# Nanobody variants against molybdopterin synthase sulfur carrier subunit

The target is the molybdopterin synthase sulfur carrier subunit from Saccharibacter.

Target sequence: MMRITLEYFAQLRDLAGCTREERDIDAISLGTLYEQVRRDYQFPLERDQLRVAVNDAFASWDEAPHEGDMVVFIPPVTGG

Starting nanobody, numbered sequentially along the chain: QVQLVESGGGLVQAGGSLRLSCAASGRTLSLYVVGWFRQAPGKEREFVAAIDLVYEDTYYADSVKGRFTISRDNAKNTVYLQMNSLKPEDTAVYYCAAYRYDGSDPADPSDYDYWGQGTQVTVSS

Predicted complex (target, then binder):
Amino acid sequence: MMRITLEYFAQLRDLAGCTREERDIDAISLGTLYEQVRRDYQFPLERDQLRVAVNDAFASWDEAPHEGDMVVFIPPVTGG
Amino acid sequence: QVQLVESGGGLVQAGGSLRLSCAASGRTLSLYVVGWFRQAPGKEREFVAAIDLVYEDTYYADSVKGRFTISRDNAKNTVYLQMNSLKPEDTAVYYCAAYRYDGSDPADPSDYDYWGQGTQVTVSS
């Protein structure tokens, strides 16, 4: 339906095995999208434990991405 | 890409205060870590302070804890270093640096991709 780029930082990058990937998705919220990738890679973090950004701007979980967007899920850094 | 310009350096008496600014252009810093490093003549560059702009966590070298405060102003795309109770051993060129938040150690200068030109701070006894 639409093609987006997903970017992963820190522990999420390690779990996904990549820094970036492209996906074709239906018109869904960022929250629903996160739950899909959370299941795919068995991320341990729930959405209230991280932030989401779209095209380098912080976004809410209720927003939906658009064609060509870069969506990044940003876990907190513990120790660093 | 990202350009960083430091300002606010100068000459100050021991016990005095200065506020350094690091203004960024090219991109917003909202997904970045911004750090301050310093280098005195004949010494290696050392970590001073950092702030991650995603979670606003702050980090300080032991030598400056309680005296220096790092902060940001998102409206101006600027990070500040408030330096209080200055000592002659704080004399150095202060550099602003940034890297995109990726889980790396904010105290390690090798993790930083963008660097400013530096601003001189001289603390007289």
């Amino acid at each position: 339906m639409m093609r987006i780029t997903l970017e992963y930082f820190a522990q999420l990058r390690d779990l996904a095995g990549c820094t970036r990937e492209e996906r074709d998705i239906d018109a869904i919220s960022l929250g629903t999208l996160y739950e899909q990738v959370r299941r795919d890679y068995q991320f341990p973090l729930e959405r209230d434990q991280l932030r989401v950004a779209v095209n380098d701007a912080f976004a809410s979980w209720d927003e939906a991405p658009h064609e060509g967007d870069m969506v990044v899920f940003i876990p907190p850094v513990t120790g660093g | 890409q990202v350009q960083l310009v430091e300002s606010g350096g100068g000459l100050v008496q021991a016990g005095g205060s200065l506020r350094l600014s690091c203004a960024a252009s090219g991109r917003t810093l909202s997904l970045y870590v911004v750090g301050w490093f310093r280098q005195a003549p004949g010494k290696e560059r050392e970590f001073v302070a950092a702030i991650d702009l995603v979670y606003e966590d702050t980090y300080y070298a032991d030598s400056v804890k309680g005296r220096f405060t790092i902060s940001r102003d998102n409206a101006k795309n600027t990070v500040y270093l408030q330096m209080n109770s200055l000592k002659p051993e704080d004399t150095a060129v202060y550099y602003c640096a940034a890297y995109r938040y990726d889980g790396s150690d904010p105290a390690d200068p090798s993790d930083y991709d963008y660097w400013g030109q530096g601003t001189q701070v001289t603390v007289s006894s």

All structures and changes in binding described here are computed predictions, and none has been checked by experiment.

## CDR3 and the surface around target F9 and V77

Variant 1 introduces Y101->Q into the starting nanobody, the initial template. This tyrosine packs against target F9, I74 and V77 and hydrogen-bonds to the backbone of P75 and V77. Predicted affinity is essentially unchanged, and the template stays. Glutamine keeps the P75 bond and the V77 packing, while binder D102 settles against F9, which may offset the missing ring.

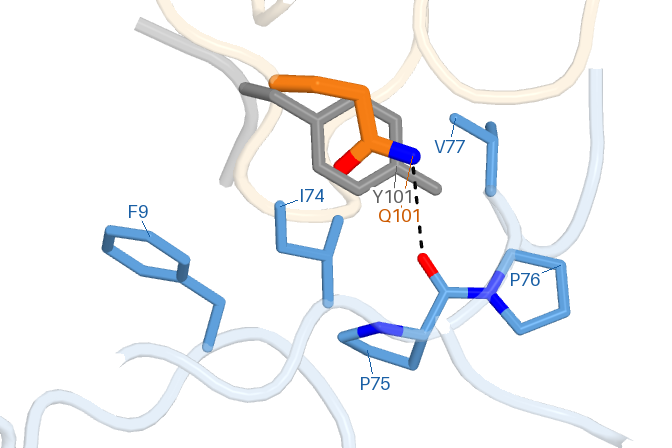
Y101->Q near target F9, I74, P75, P76 and V77, with the old side chain in gray, the new one in orange and target residues in blue. In every panel, a dashed line is a polar contact in that particular model; the discussion ignores those that don't recur across predictions.

Variant 2, R100->L, replaces an arginine that forms salt bridges with target E7 and D56, rests on F9 and lies near the like-charged R20. The mutation is predicted to weaken binding, and no reliable pose emerges. Leucine cannot pair with the acidic residues, which probably matters more than any relief of repulsion from R20.

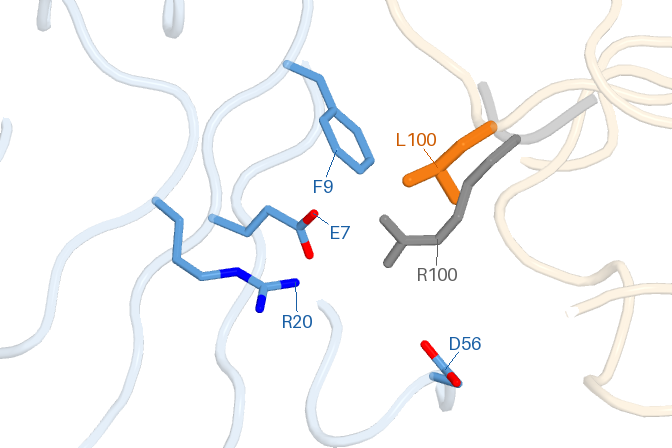
R100->L with target E7, F9, R20 and D56.

In variant 3, D105->L alters a residue that only grazes target G80. The calculation shows no preference, and the mutation is not kept. Leucine lies against target G79, but a glycine at the end of the chain presumably offers little surface to bury.

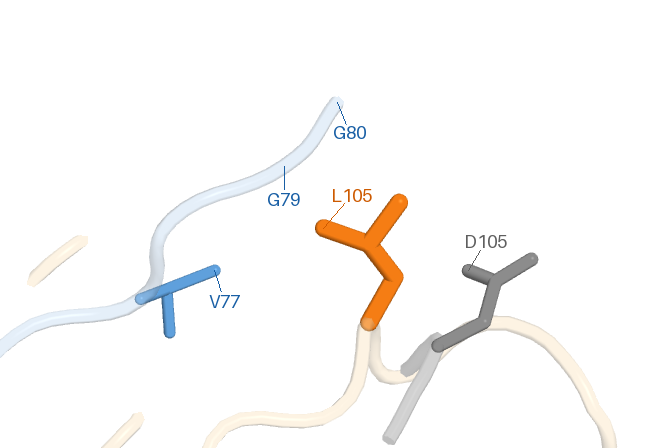
D105->L with target V77, G79 and G80.

Variant 4 carries D102->N, at an aspartate in marginal contact with target F9, A10 and R13. Predicted binding stays about level, so aspartate remains. Asparagine just brushes A10 and R13, suggesting that the charge contributes little in this template.

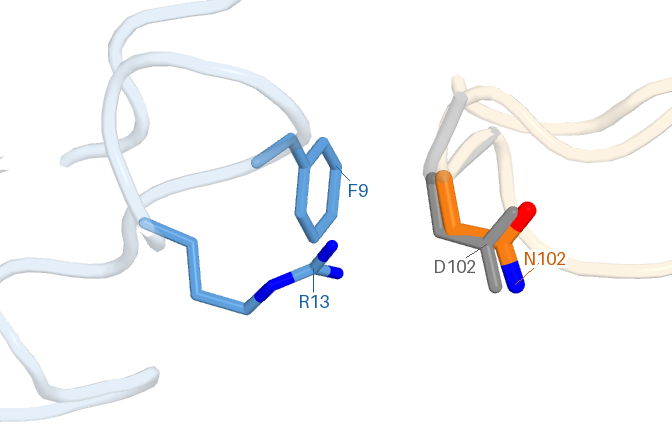
D102->N with target F9 and R13.

## CDR2 and CDR1 around target F58 and I74

Variant 5 is V54->A in CDR2. The valine packs against target F58 and I74, and its backbone hydrogen-bonds to R51. By the model, this variant is less likely to bind, and its placement is uncertain. Alanine may be too small to cover this hydrophobic patch.

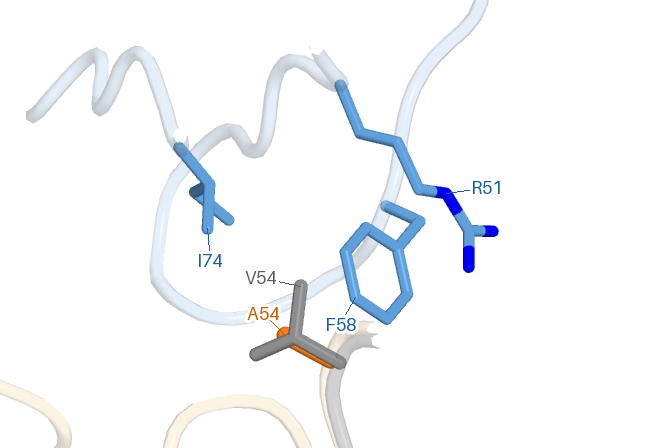
V54->A with target R51, F58 and I74.

Next door, variant 6 makes Y55->E. The tyrosine lies against target R51, I74, P75 and P76 and hydrogen-bonds to the backbone of R51 and I74. The calculation disfavors the mutation and finds no dependable binding mode. Loss of the ring's packing may contribute, but without a pose the cause remains open.

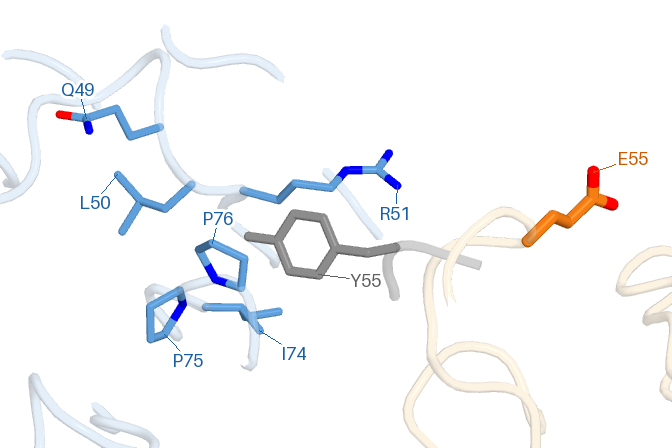
Y55->E, overlaid on the template's pose, with target Q49, L50, R51, I74, P75 and P76.

Variant 7, L31->K, changes a CDR1 leucine that sits against target A53, D56 and F58. It is predicted to destabilize the complex, and the nanobody cannot be placed with confidence. Although D56 is nearby, the site is largely nonpolar, and burying a charge there is probably costly.

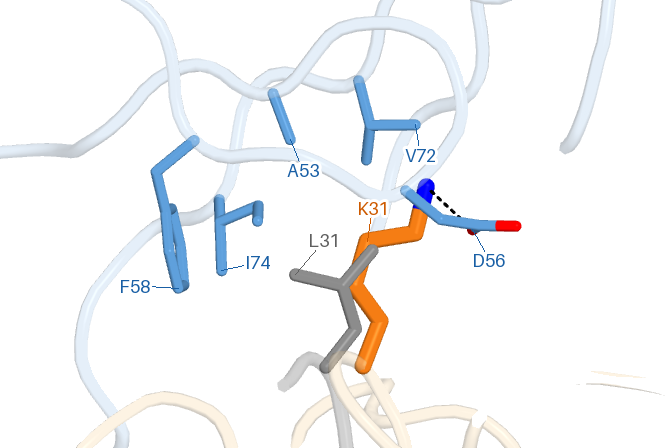
L31->K with target A53, D56, F58, V72 and I74.

## CDR3 between target Q11 and V77

Variant 8 introduces G103->Y, where glycine makes only glancing contact with target A10 and V77. Predicted affinity increases greatly, and this variant becomes the template. The tyrosine packs against A10 and Q11 and hydrogen-bonds to the Q11 backbone and to D14. Binder D102 gains a salt bridge with target R13, and binder L31 reaches F9, although some packing on A53 and I74 is lost. The likely benefit is that a ring with a polar tip extends the interface onto a previously unused helix.

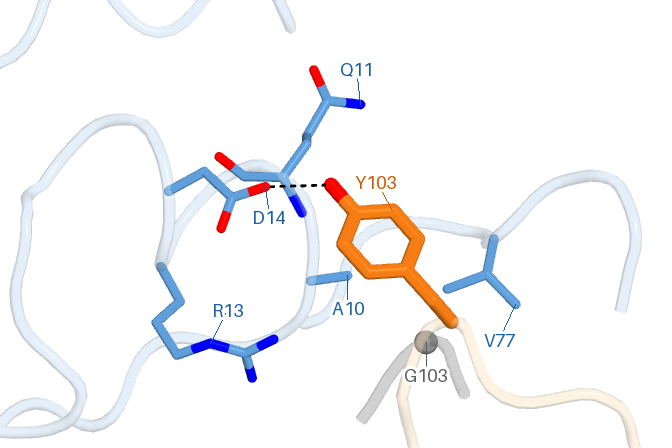
G103->Y with target A10, Q11, R13, D14 and V77.

Variant 9 places Y101->L on this template, replacing the tyrosine that contacts target F9, I74 and V77 and bonds to the P75 and V77 backbone. The mutation is predicted to weaken binding sharply and is dropped. Only the V77 packing survives. Unlike glutamine, leucine has no polar group to offer the target backbone, which may explain their different outcomes, though the templates also differ.

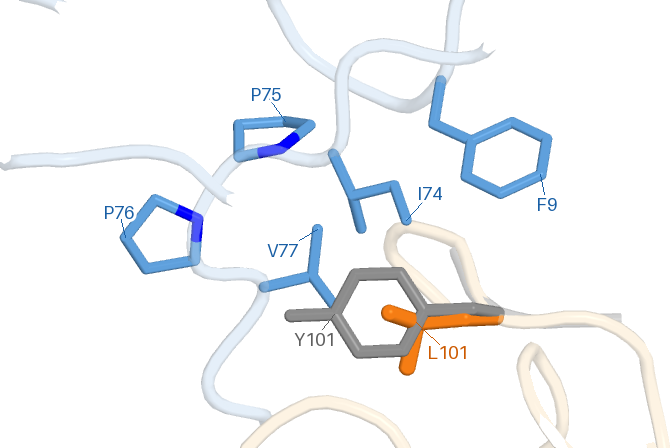
Y101->L with target F9, I74, P75, P76 and V77.

## The flanks of target F58

In variant 10, V54->M lengthens the side chain that touches target F58 and I74, at the residue whose backbone bonds to R51. Predicted affinity decreases, and valine stays. Methionine preserves all these interactions and binder L31 gains contact with I74, so the contacts do not explain the result. Together with the alanine variant, it hints that valine's compact, branched shape suits the site.

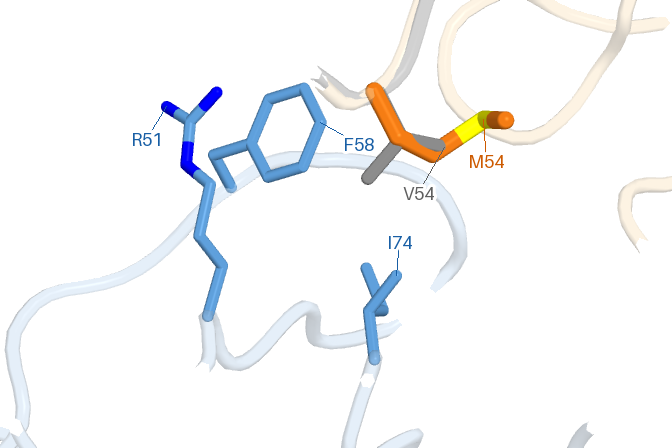
V54->M with target R51, F58 and I74.

Variant 11, S30->N, changes a CDR1 serine that hydrogen-bonds to the backbone of target D56. The calculation favors it, making it the new template. Asparagine keeps that bond and also packs against F58, while binder L31 picks up A53 and I74. A somewhat larger polar side chain appears to seat CDR1 more snugly.

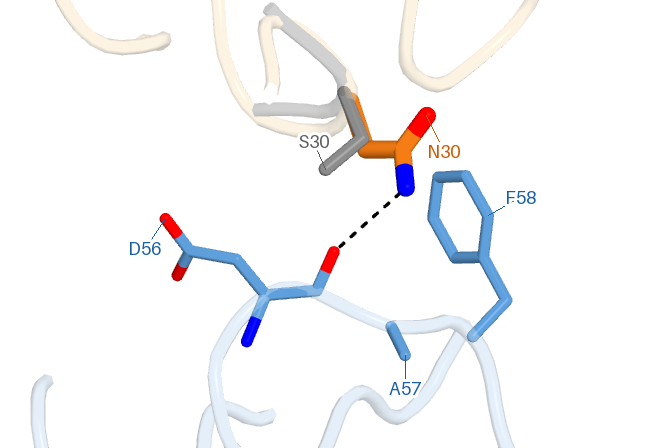
S30->N with target D56, A57 and F58.

## CDR3 beside target R13 and V77

Variant 12 makes D102->M, at the aspartate now paired with target R13. The model rates it less likely to bind, and it is set aside. Methionine finds no lasting contact, and binder Y103 loses its bond to D14, as does binder L31 its packing on I74. The aspartate seems to help hold the loop against the helix once Y103 is present.

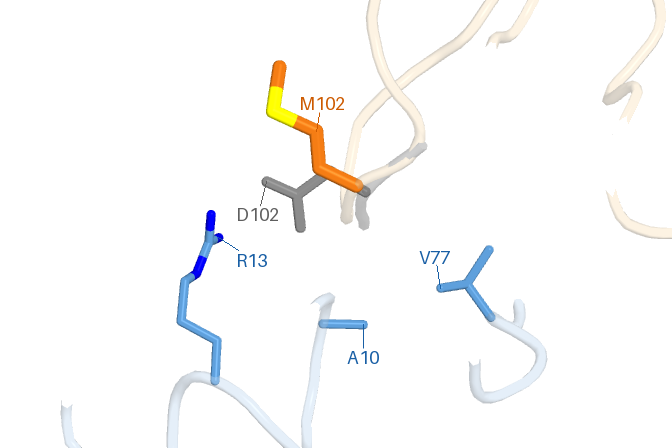
D102->M with target A10, R13 and V77.

Variant 13 introduces S104->P at a serine with no persistent target contact. The mutation is predicted to stabilize the complex and joins the template. Proline packs against target V77, and its ring may also stiffen CDR3 in a shape suited to the target.

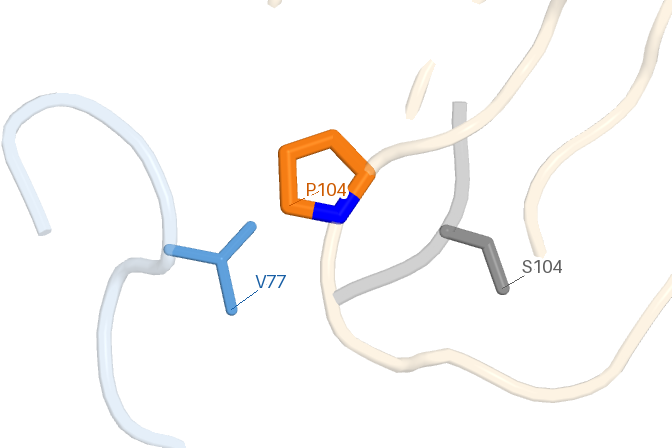
S104->P with target V77.

## The tyrosines facing target I74 to V77

Variant 14, Y55->L, replaces the CDR2 tyrosine that packs on target R51, I74, P75 and P76 and bonds to the R51 and I74 backbone. Predicted binding weakens, and the template is unchanged. Leucine merely brushes V77, and binder V54 loses contact with F58 and I74. Hydrophobicity alone apparently does not replace the tyrosine.

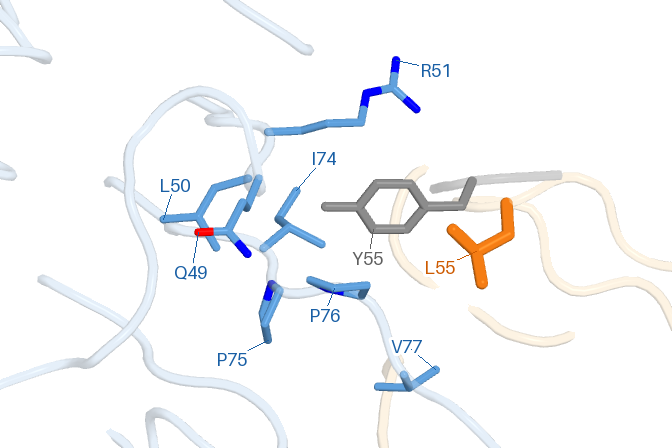
Y55->L with target Q49, L50, R51, I74, P75, P76 and V77.

Variant 15 revisits Y101->L with N30 and P104 present; the tyrosine still packs on target F9, I74 and V77 and bonds to the P75 and V77 backbone. The calculation strongly disfavors it, so tyrosine stays. Leucine touches F9 and V77, and binder D102 gains a bond to the A10 backbone. However, the tyrosine's hydrogen bonds disappear, and binder L31, Y55 and P104 lose interactions as well. This again suggests that position 101 needs a hydrogen-bonding side chain.

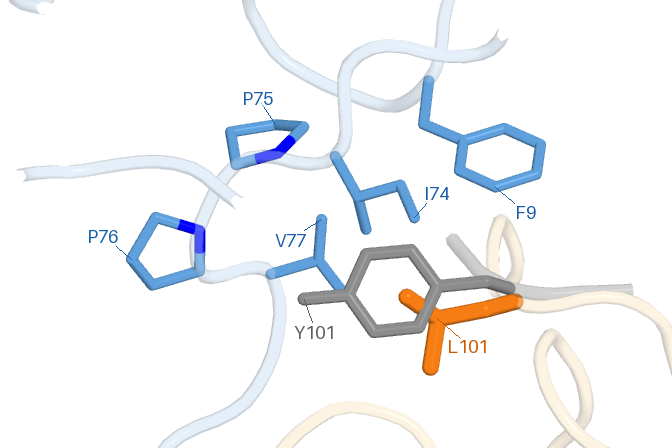
Y101->L with target F9, I74, P75, P76 and V77.

Variant 16 carries Y55->D, removing the same tyrosine from target R51, I74, P75 and P76. Predicted affinity is about the same, and the mutation is not adopted. Aspartate only skims V77 and T78, while binder N30 loses F58 and binder V54 loses F58 and I74. The contacts do not account for this tolerance, which shows that neither a missing ring nor a negative charge is always penalized here.

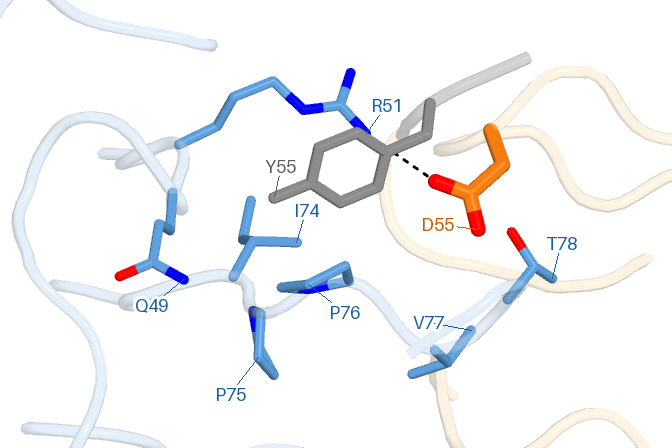
Y55->D with target Q49, R51, I74, P75, P76, V77 and T78.

## The complete interface

The best design is variant 13, which combines S30->N/G103->Y/S104->P. It has a confidently modelled interface and is predicted to bind far more strongly than the starting nanobody.

Final sequence: QVQLVESGGGLVQAGGSLRLSCAASGRTLNLYVVGWFRQAPGKEREFVAAIDLVYEDTYYADSVKGRFTISRDNAKNTVYLQMNSLKPEDTAVYYCAAYRYDYPDPADPSDYDYWGQGTQVTVSS

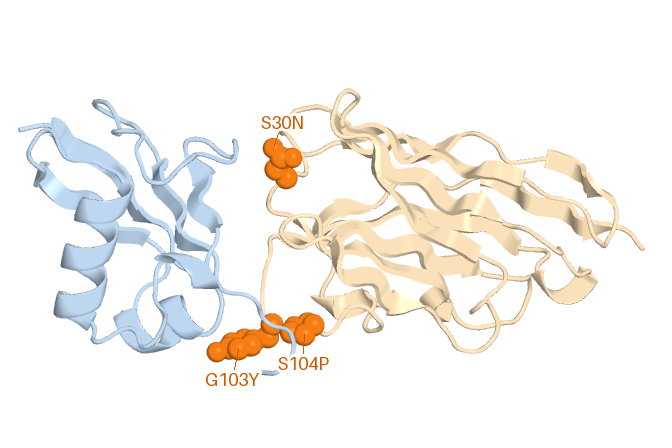
The final complex, with the target in pale blue, the binder in pale orange and side chains that differ from the start as orange spheres.

The predictions favor a binder that covers the hydrophobic surface of target F9, F58, I74 and V77 and meets the polar groups around it. Leucine at binder position 31 and valine at 54 suit the nonpolar center, with asparagine at 30 and proline at 104 adding packing at its edges. Binder R100 pairs with target E7 and D56, and binder D102 with R13. The largest predicted gain comes from tyrosine at 103, which reaches the target helix at Q11 and D14.

Position 101 favors a side chain able to hydrogen-bond to the target backbone: tyrosine, or glutamine in the starting template. Tyrosine at 55 makes the fullest contacts, although aspartate fares comparably, and leucine at 105 brings no gain. The calculations argue against lysine at 31, alanine or methionine at 54, glutamate or leucine at 55, and purely nonpolar replacements at 100, 101 and 102.